# Exploring a nanobody against a glycosyltransferase-like domain

The target is a glycosyltransferase subfamily 4-like N-terminal domain-containing protein from a marine sediment metagenome.

Target sequence: MRISFTGTSHRDLTKRQWGELLAYLTKHREEINRIHHGDCINADTQFHALVEHLGMRHLVVLHPPRSSKKRAFCSAPISAAPAPYLKRNRKLATICDVLLAAPAQEREIQRSGTWATIRYARALGRPVKIFIP

Starting nanobody, numbered sequentially: DVQLVESGGGLVQPGGSLRLSCAASESISSSNFKAWYRQGPGEQRELVAVIPSTDFTLYADSVKGRFTISRDNAKNMVYLLMSNLRPEDTAVYYCNRFYRPPWGQGTQVTVSS

This is the structural model for those sequences.
Amino acid sequence: MRISFTGTSHRDLTKRQWGELLAYLTKHREEINRIHHGDCINADTQFHALVEHLGMRHLVVLHPPRSSKKRAFCSAPISAAPAPYLKRNRKLATICDVLLAAPAQEREIQRSGTWATIRYARALGRPVKIFIP
Amino acid sequence: DVQLVESGGGLVQPGGSLRLSCAASESISSSNFKAWYRQGPGEQRELVAVIPSTDFTLYADSVKGRFTISRDNAKNMVYLLMSNLRPEDTAVYYCNRFYRPPWGQGTQVTVSS
């Protein structure tokens, strides 16, 4: 099972989001064979720390932003070339079997990168697991 | 830009303890994660411990039960208490804001009889 993760670059994951993501990764550990995320500050790096804690770093593919101020530079075996925001979001939604999403707000909002990625994945018929704050 | 300075390393015998300190050059926001990493000879830098703004801590399996990460927001300090040290814990230890360059010089921990 290939997973992608999307979350906000504007704040830390909540304790609820953090704990539920850890539980999900632990439960599905043996099914997961690839992990994609955006290599952005905040949520992506915090998700990456869960992946490292579980010994799953070898499964990671990074999809970094062009902006070095937003980029976390996580340690992973594979990193795609930096790309624009919309291209990265579409790629994350396309390449997975399941999208994991940790939005900053429980309600869907128009100008959220996380919610935009959720909308792309749903349009493609990808299962989405939302981790509400 | 925040500078993070590591200290407290040294030479210690197996089974010993050390406390590493991480001092910030400016106020540490509670919204920013802090982490300890280490890099042994010829190895890649690996995550050791994480303390996020929500007080939820994570540890690498290799240090779980032996190491404790903590912070003092009033002093802009993050700590790593290392107990029951083993030779394989020998490394340069780094404090960082989750893979954000630049990295500090680190503090050397050497566990040897």

All structures and binding outcomes here are computed, and none comes from a laboratory measurement.

## 1. Serine 31 to tryptophan

The starting binder has no reliable pose, so the contacts of Ser31, in CDR1, are unknown. Is the tryptophan variant going to bind worse?

Yes, it is predicted to be worse. Its placement stays uncertain, leaving no contacts to explain why.

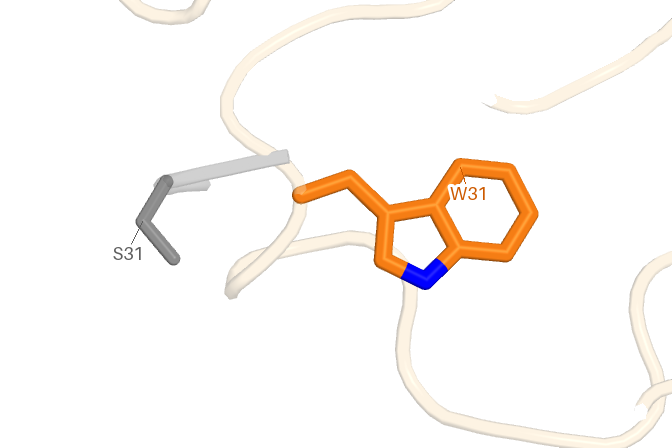
Serine 31 to tryptophan, with the old side chain gray and the new orange; target residues, otherwise blue, are too distant to appear. Throughout, dashed lines are the polar contacts of just the one model drawn; the discussion ignores those that don't recur across predictions.

## 2. Leucine 58 to aspartate

The binder's Leu58, in CDR2, also has no known partners yet. Would you say aspartate pushes affinity up or down?

Down, by prediction. The binder again finds no dependable pose, and the starting sequence remains the working design.

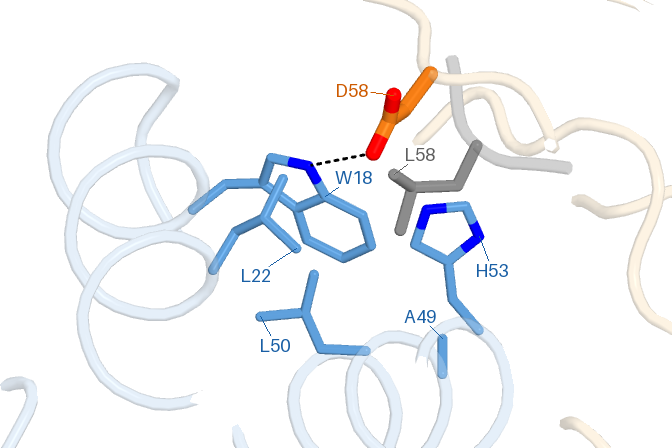
Leucine 58 to aspartate, with target Trp18, Leu22, Ala49, Leu50 and His53.

## 3. Threonine 54 to proline

Thr54 lies in CDR2 of the still unplaced binder. True or false: proline here makes a weaker binder?

False, predicted binding becomes far stronger, and the replacement is kept. The binder now settles on the target, though Pro54 makes no lasting contact. Proline restricts the backbone and may hold the loop in a useful shape.

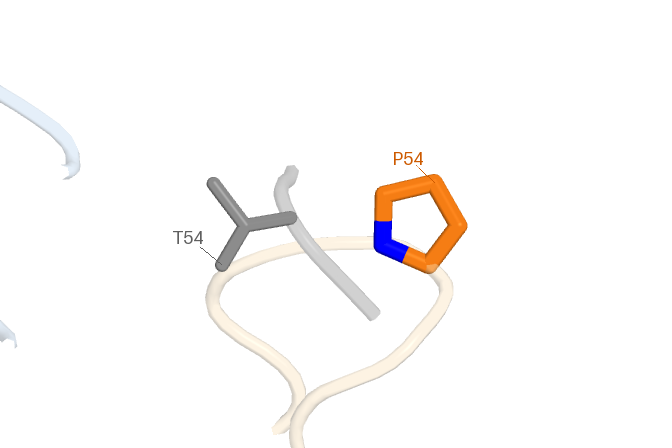
Threonine 54 to proline, with no target residue near enough to draw.

## 4. Proline 101 to arginine

Pro101, in CDR3, has no consistent target partner. Is binding preserved, improved or reduced with arginine?

Greatly improved in the model, so Arg101 joins the working design. It hydrogen-bonds to the backbone of target Ser68 and rests against target Phe73. The gain could come from these contacts or from freeing the loop of proline.

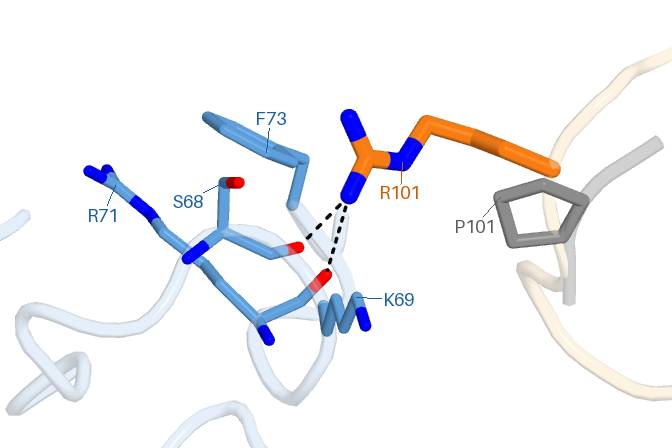
Proline 101 to arginine, with target Ser68, Lys69, Arg71 and Phe73.

## 5. Proline 52 to arginine

Pro52, in CDR2, lies against target Trp18. How would arginine change the binder's engagement?

It sharply weakens predicted engagement. Arg52 meets target Lys15 instead of Trp18, and binder Arg100 loses target Ile41. Giving up the aromatic contact while bringing two positive charges together is a plausible cause.

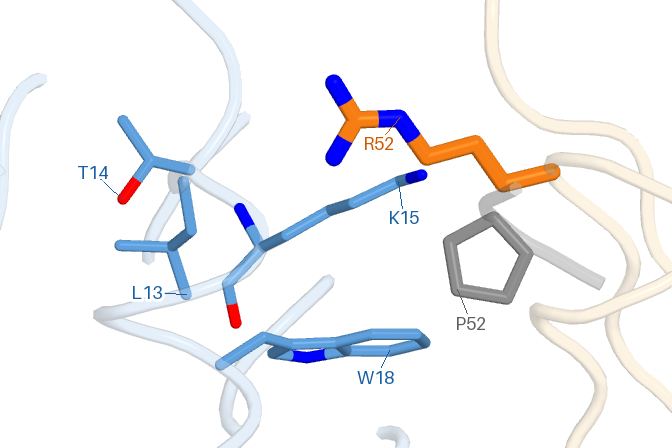
Proline 52 to arginine, with target Leu13, Thr14, Lys15 and Trp18.

## 6. Arginine 101 to glutamine

The binder's Arg101 touches target Ser68 and Phe73. Is a glutamine variant going to bind worse?

No, about equally, the prediction says, and Arg101 stays. Glutamine loses the hydrogen bond and only grazes Phe73, which suggests that the earlier gain owes more to removing proline than to arginine's contacts.

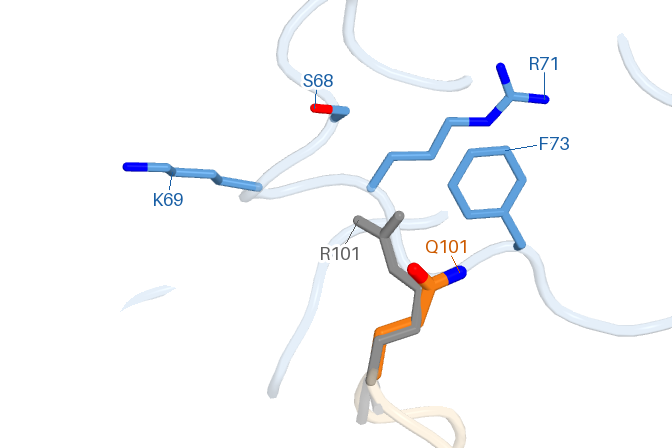
Arginine 101 to glutamine, with target Ser68, Lys69, Arg71 and Phe73.

## 7. Phenylalanine 56 to tyrosine

Phe56, in CDR2, sits against target Trp18 and Leu22. In your view, does tyrosine move affinity up or down?

Computed affinity goes down. Tyr56 adds a hydrogen bond to Trp18 but leaves Leu22. Binder Leu58 picks up Leu22 and binder Phe33 reaches target Gln46, without making up the loss. A hydroxyl may suit this greasy patch poorly.

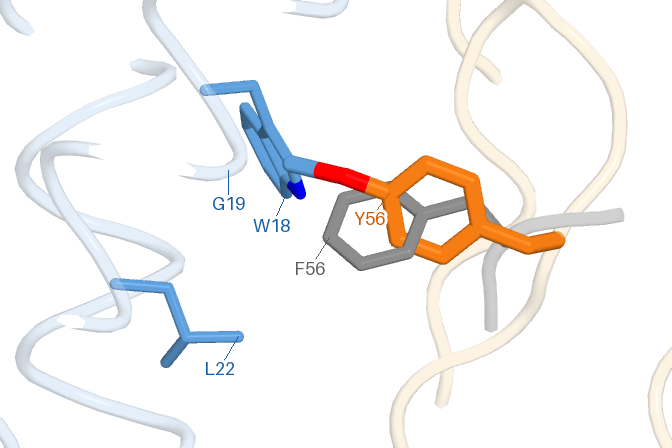
Phenylalanine 56 to tyrosine, with target Trp18, Gly19 and Leu22.

## 8. Serine 53 to leucine

Ser53, in CDR2, just brushes target Lys15. True or false: leucine weakens binding?

False; predicted binding barely shifts, and serine remains. Leucine lies more fully against Lys15, but covering a flexible lysine probably earns little.

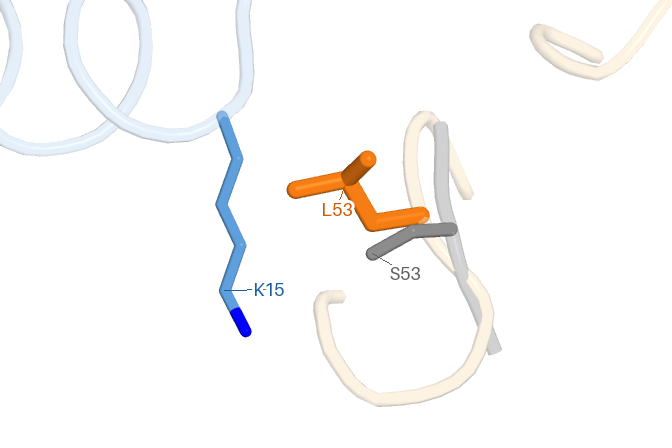
Serine 53 to leucine, with target Lys15.

## 9. Serine 31 to arginine

In the working design, Ser31 makes glancing contact with target Asp12. Does arginine preserve, improve or reduce binding?

Predicted binding is preserved, and the replacement is not adopted. Despite its opposite charge, Arg31 forms no stable pair with Asp12. Binder Tyr99 also loses target Thr45, at no evident cost.

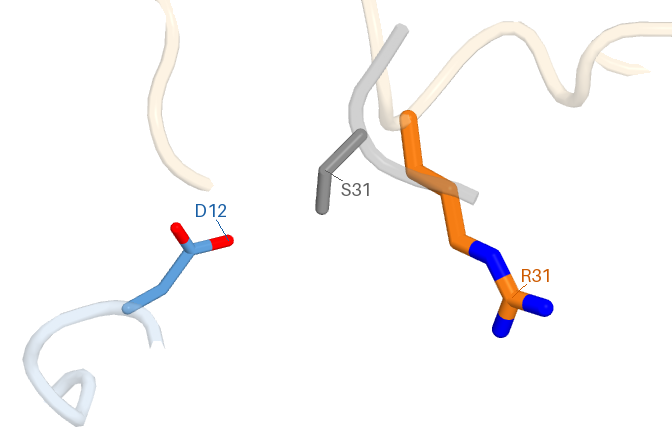
Serine 31 to arginine, with target Asp12.

## 10. Leucine 58 to proline and arginine 101 to threonine

Binder Leu58 now rests on target Trp18 and His53, while binder Arg101 meets target Ser68 and Phe73. How would these two replacements change engagement?

They greatly weaken modelled engagement, and the binder can no longer be placed reliably. Proline may distort the strand at 58, but neither replacement is tried alone, so the blame cannot be assigned.

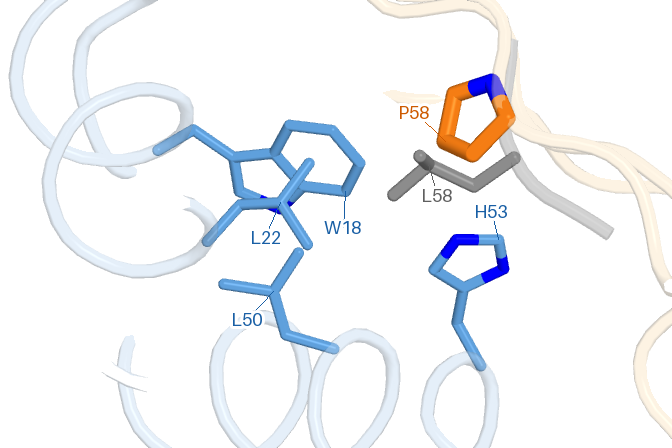
Leucine 58 to proline, with target Trp18, Leu22, Leu50 and His53.

## 11. Arginine 97 to tyrosine

Arg97, in CDR3, forms a salt bridge with target Asp12. Will the tyrosine variant bind worse?

Yes, far worse by prediction. Tyr97 finds no steady partner, and binder Tyr99 slips off target Thr45. That same slip is tolerated in trial 9, so the lost charge pair is the likelier cause.

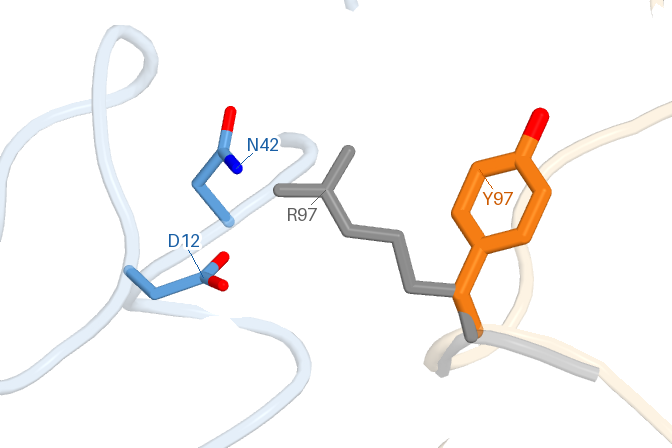
Arginine 97 to tyrosine, with target Asp12 and Asn42.

## 12. Leucine 58 to phenylalanine

The binder's Leu58 contacts target Trp18 and His53. Do you expect phenylalanine to push affinity up or down?

Down, in the model. Phe58 keeps both partners and adds target Leu50, so the contacts alone do not explain the result. The rigid ring may fit less comfortably than leucine.

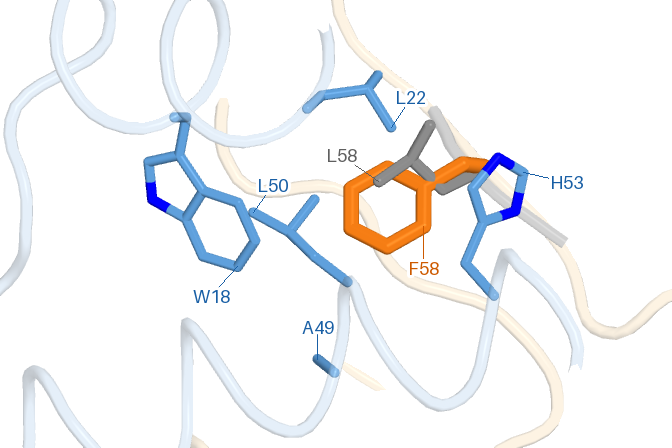
Leucine 58 to phenylalanine, with target Trp18, Leu22, Ala49, Leu50 and His53.

## 13. Tyrosine 59 to leucine

Tyr59, in CDR2, hydrogen-bonds through its backbone to target His53. True or false: leucine makes a weaker binder?

False; computed binding hardly moves, and tyrosine is retained. Leu59 only skims His53. Binder Gln44 and Arg45 lose target Ser75 and binder Tyr99 loses target Thr45, while binder Leu58 gains target Leu22, perhaps in compensation.

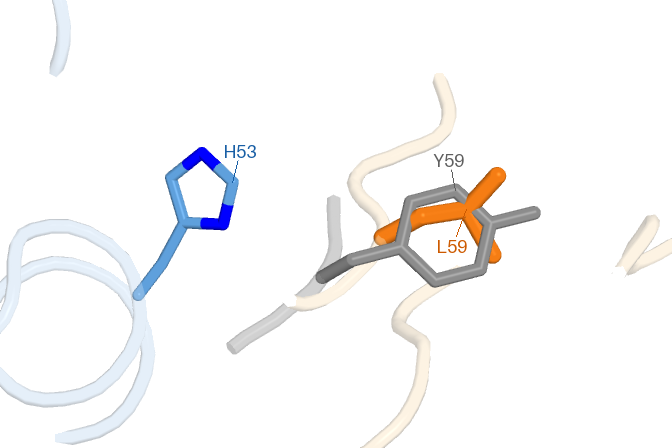
Tyrosine 59 to leucine, with target His53.

## 14. Proline 52 to glutamine and phenylalanine 98 to leucine

Binder Pro52 and Phe98 both touch target Trp18. Phe98, in CDR3, also meets target Gln46 and Ala49, and its backbone hydrogen-bonds to target Thr45. Is binding preserved, improved or reduced after both replacements?

Improved, by prediction, and both enter the working design. Gln52 lies against target Lys15 and Trp18. Leu98 leaves Trp18 but keeps the backbone bond and nestles against Thr45, Gln46 and Ala49.

Elsewhere, binder Asn32, Phe33 and Gln44 gain target Asp12, Gln46 and Arg57, respectively, while binder Gln44 and Arg45 release target Ser75. The interface may seat better overall, though neither replacement can be credited alone.

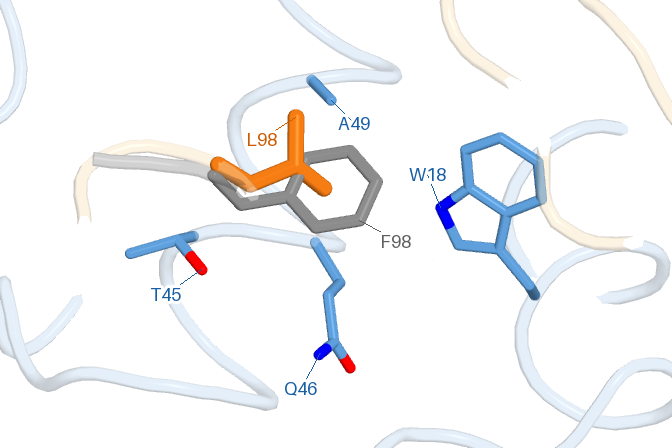
Phenylalanine 98 to leucine, with target Trp18, Thr45, Gln46 and Ala49.

## 15. Leucine 98 to threonine

The binder's Leu98 covers target Thr45, Gln46 and Ala49. How would threonine alter engagement?

It leaves predicted engagement about the same, so leucine stays. Thr98 keeps the backbone bond and trades the packing for another hydrogen bond to Thr45. Binder Ser31 bonds to target Asp12, and binder Gln44 moves from target Arg57 to Ser75 and Ala76. Polar gains may offset the lost packing.

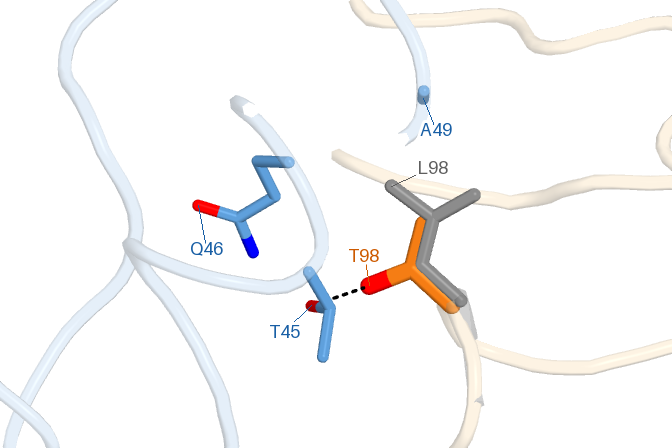
Leucine 98 to threonine, with target Thr45, Gln46 and Ala49.

## 16. Leucine 58 to tryptophan

Binder Leu58 still leans on target Trp18 and His53. Is the tryptophan variant going to bind worse?

Yes, it is expected to be worse. Trp58 adds target Leu22, but the pose shifts. Binder Ser31 and Gln52 gain hydrogen bonds, while binder Leu47 loses target Ala49 and Glu52, and binder Gln44 loses target Arg57. The bulky ring probably levers the framework away.

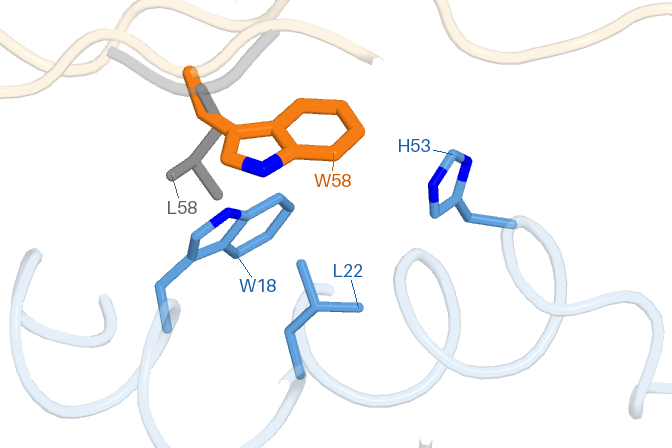
Leucine 58 to tryptophan, with target Trp18, Leu22 and His53.

## What does this target want from a binder?

The best design comes from trial 14 and is predicted to bind far better than the start. It carries proline 52 to glutamine, threonine 54 to proline, phenylalanine 98 to leucine and proline 101 to arginine.

Final sequence: DVQLVESGGGLVQPGGSLRLSCAASESISSSNFKAWYRQGPGEQRELVAVIQSPDFTLYADSVKGRFTISRDNAKNMVYLLMSNLRPEDTAVYYCNRLYRRPWGQGTQVTVSS

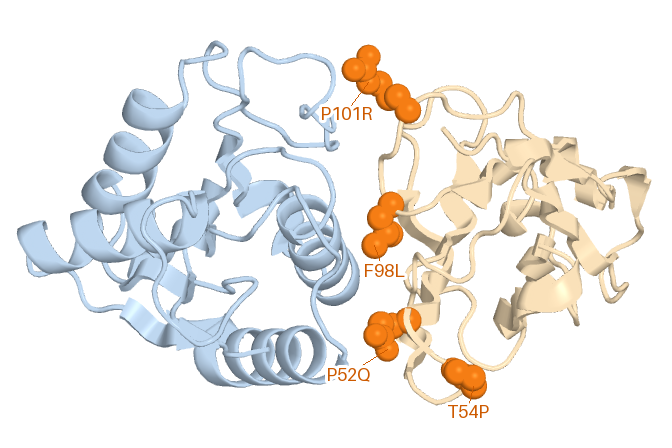
The final complex, with the target pale blue, the binder pale orange and side chains that differ from the start as orange spheres.

The predictions favor hydrophobic cover for target Trp18, supplied by binder Phe33, Val50, Phe56 and Leu58, with binder Asp55 pairing with target Lys15 alongside. Binder Leu47, Leu98 and Tyr99 line the target helix from Thr45 to Glu52, and binder Arg100 reaches target Ile41 and Asn42. Of these binder positions, only 56, 58 and 98 are tested by replacement.

In the binder's loops, they favor proline at 54 and arginine or glutamine over proline at 101, probably for backbone shape. Glutamine at 52 does well with leucine or threonine at 98. Arginine is favored at 97, although its salt bridge is not among the final contacts.

They disfavor arginine at 52, tyrosine at 56 or 97, and aromatic rings at 58, as well as aspartate at 58 and tryptophan at 31 in the starting binder. Around target Trp18, a nonpolar side chain that fits appears to be worth more than a larger one that touches more.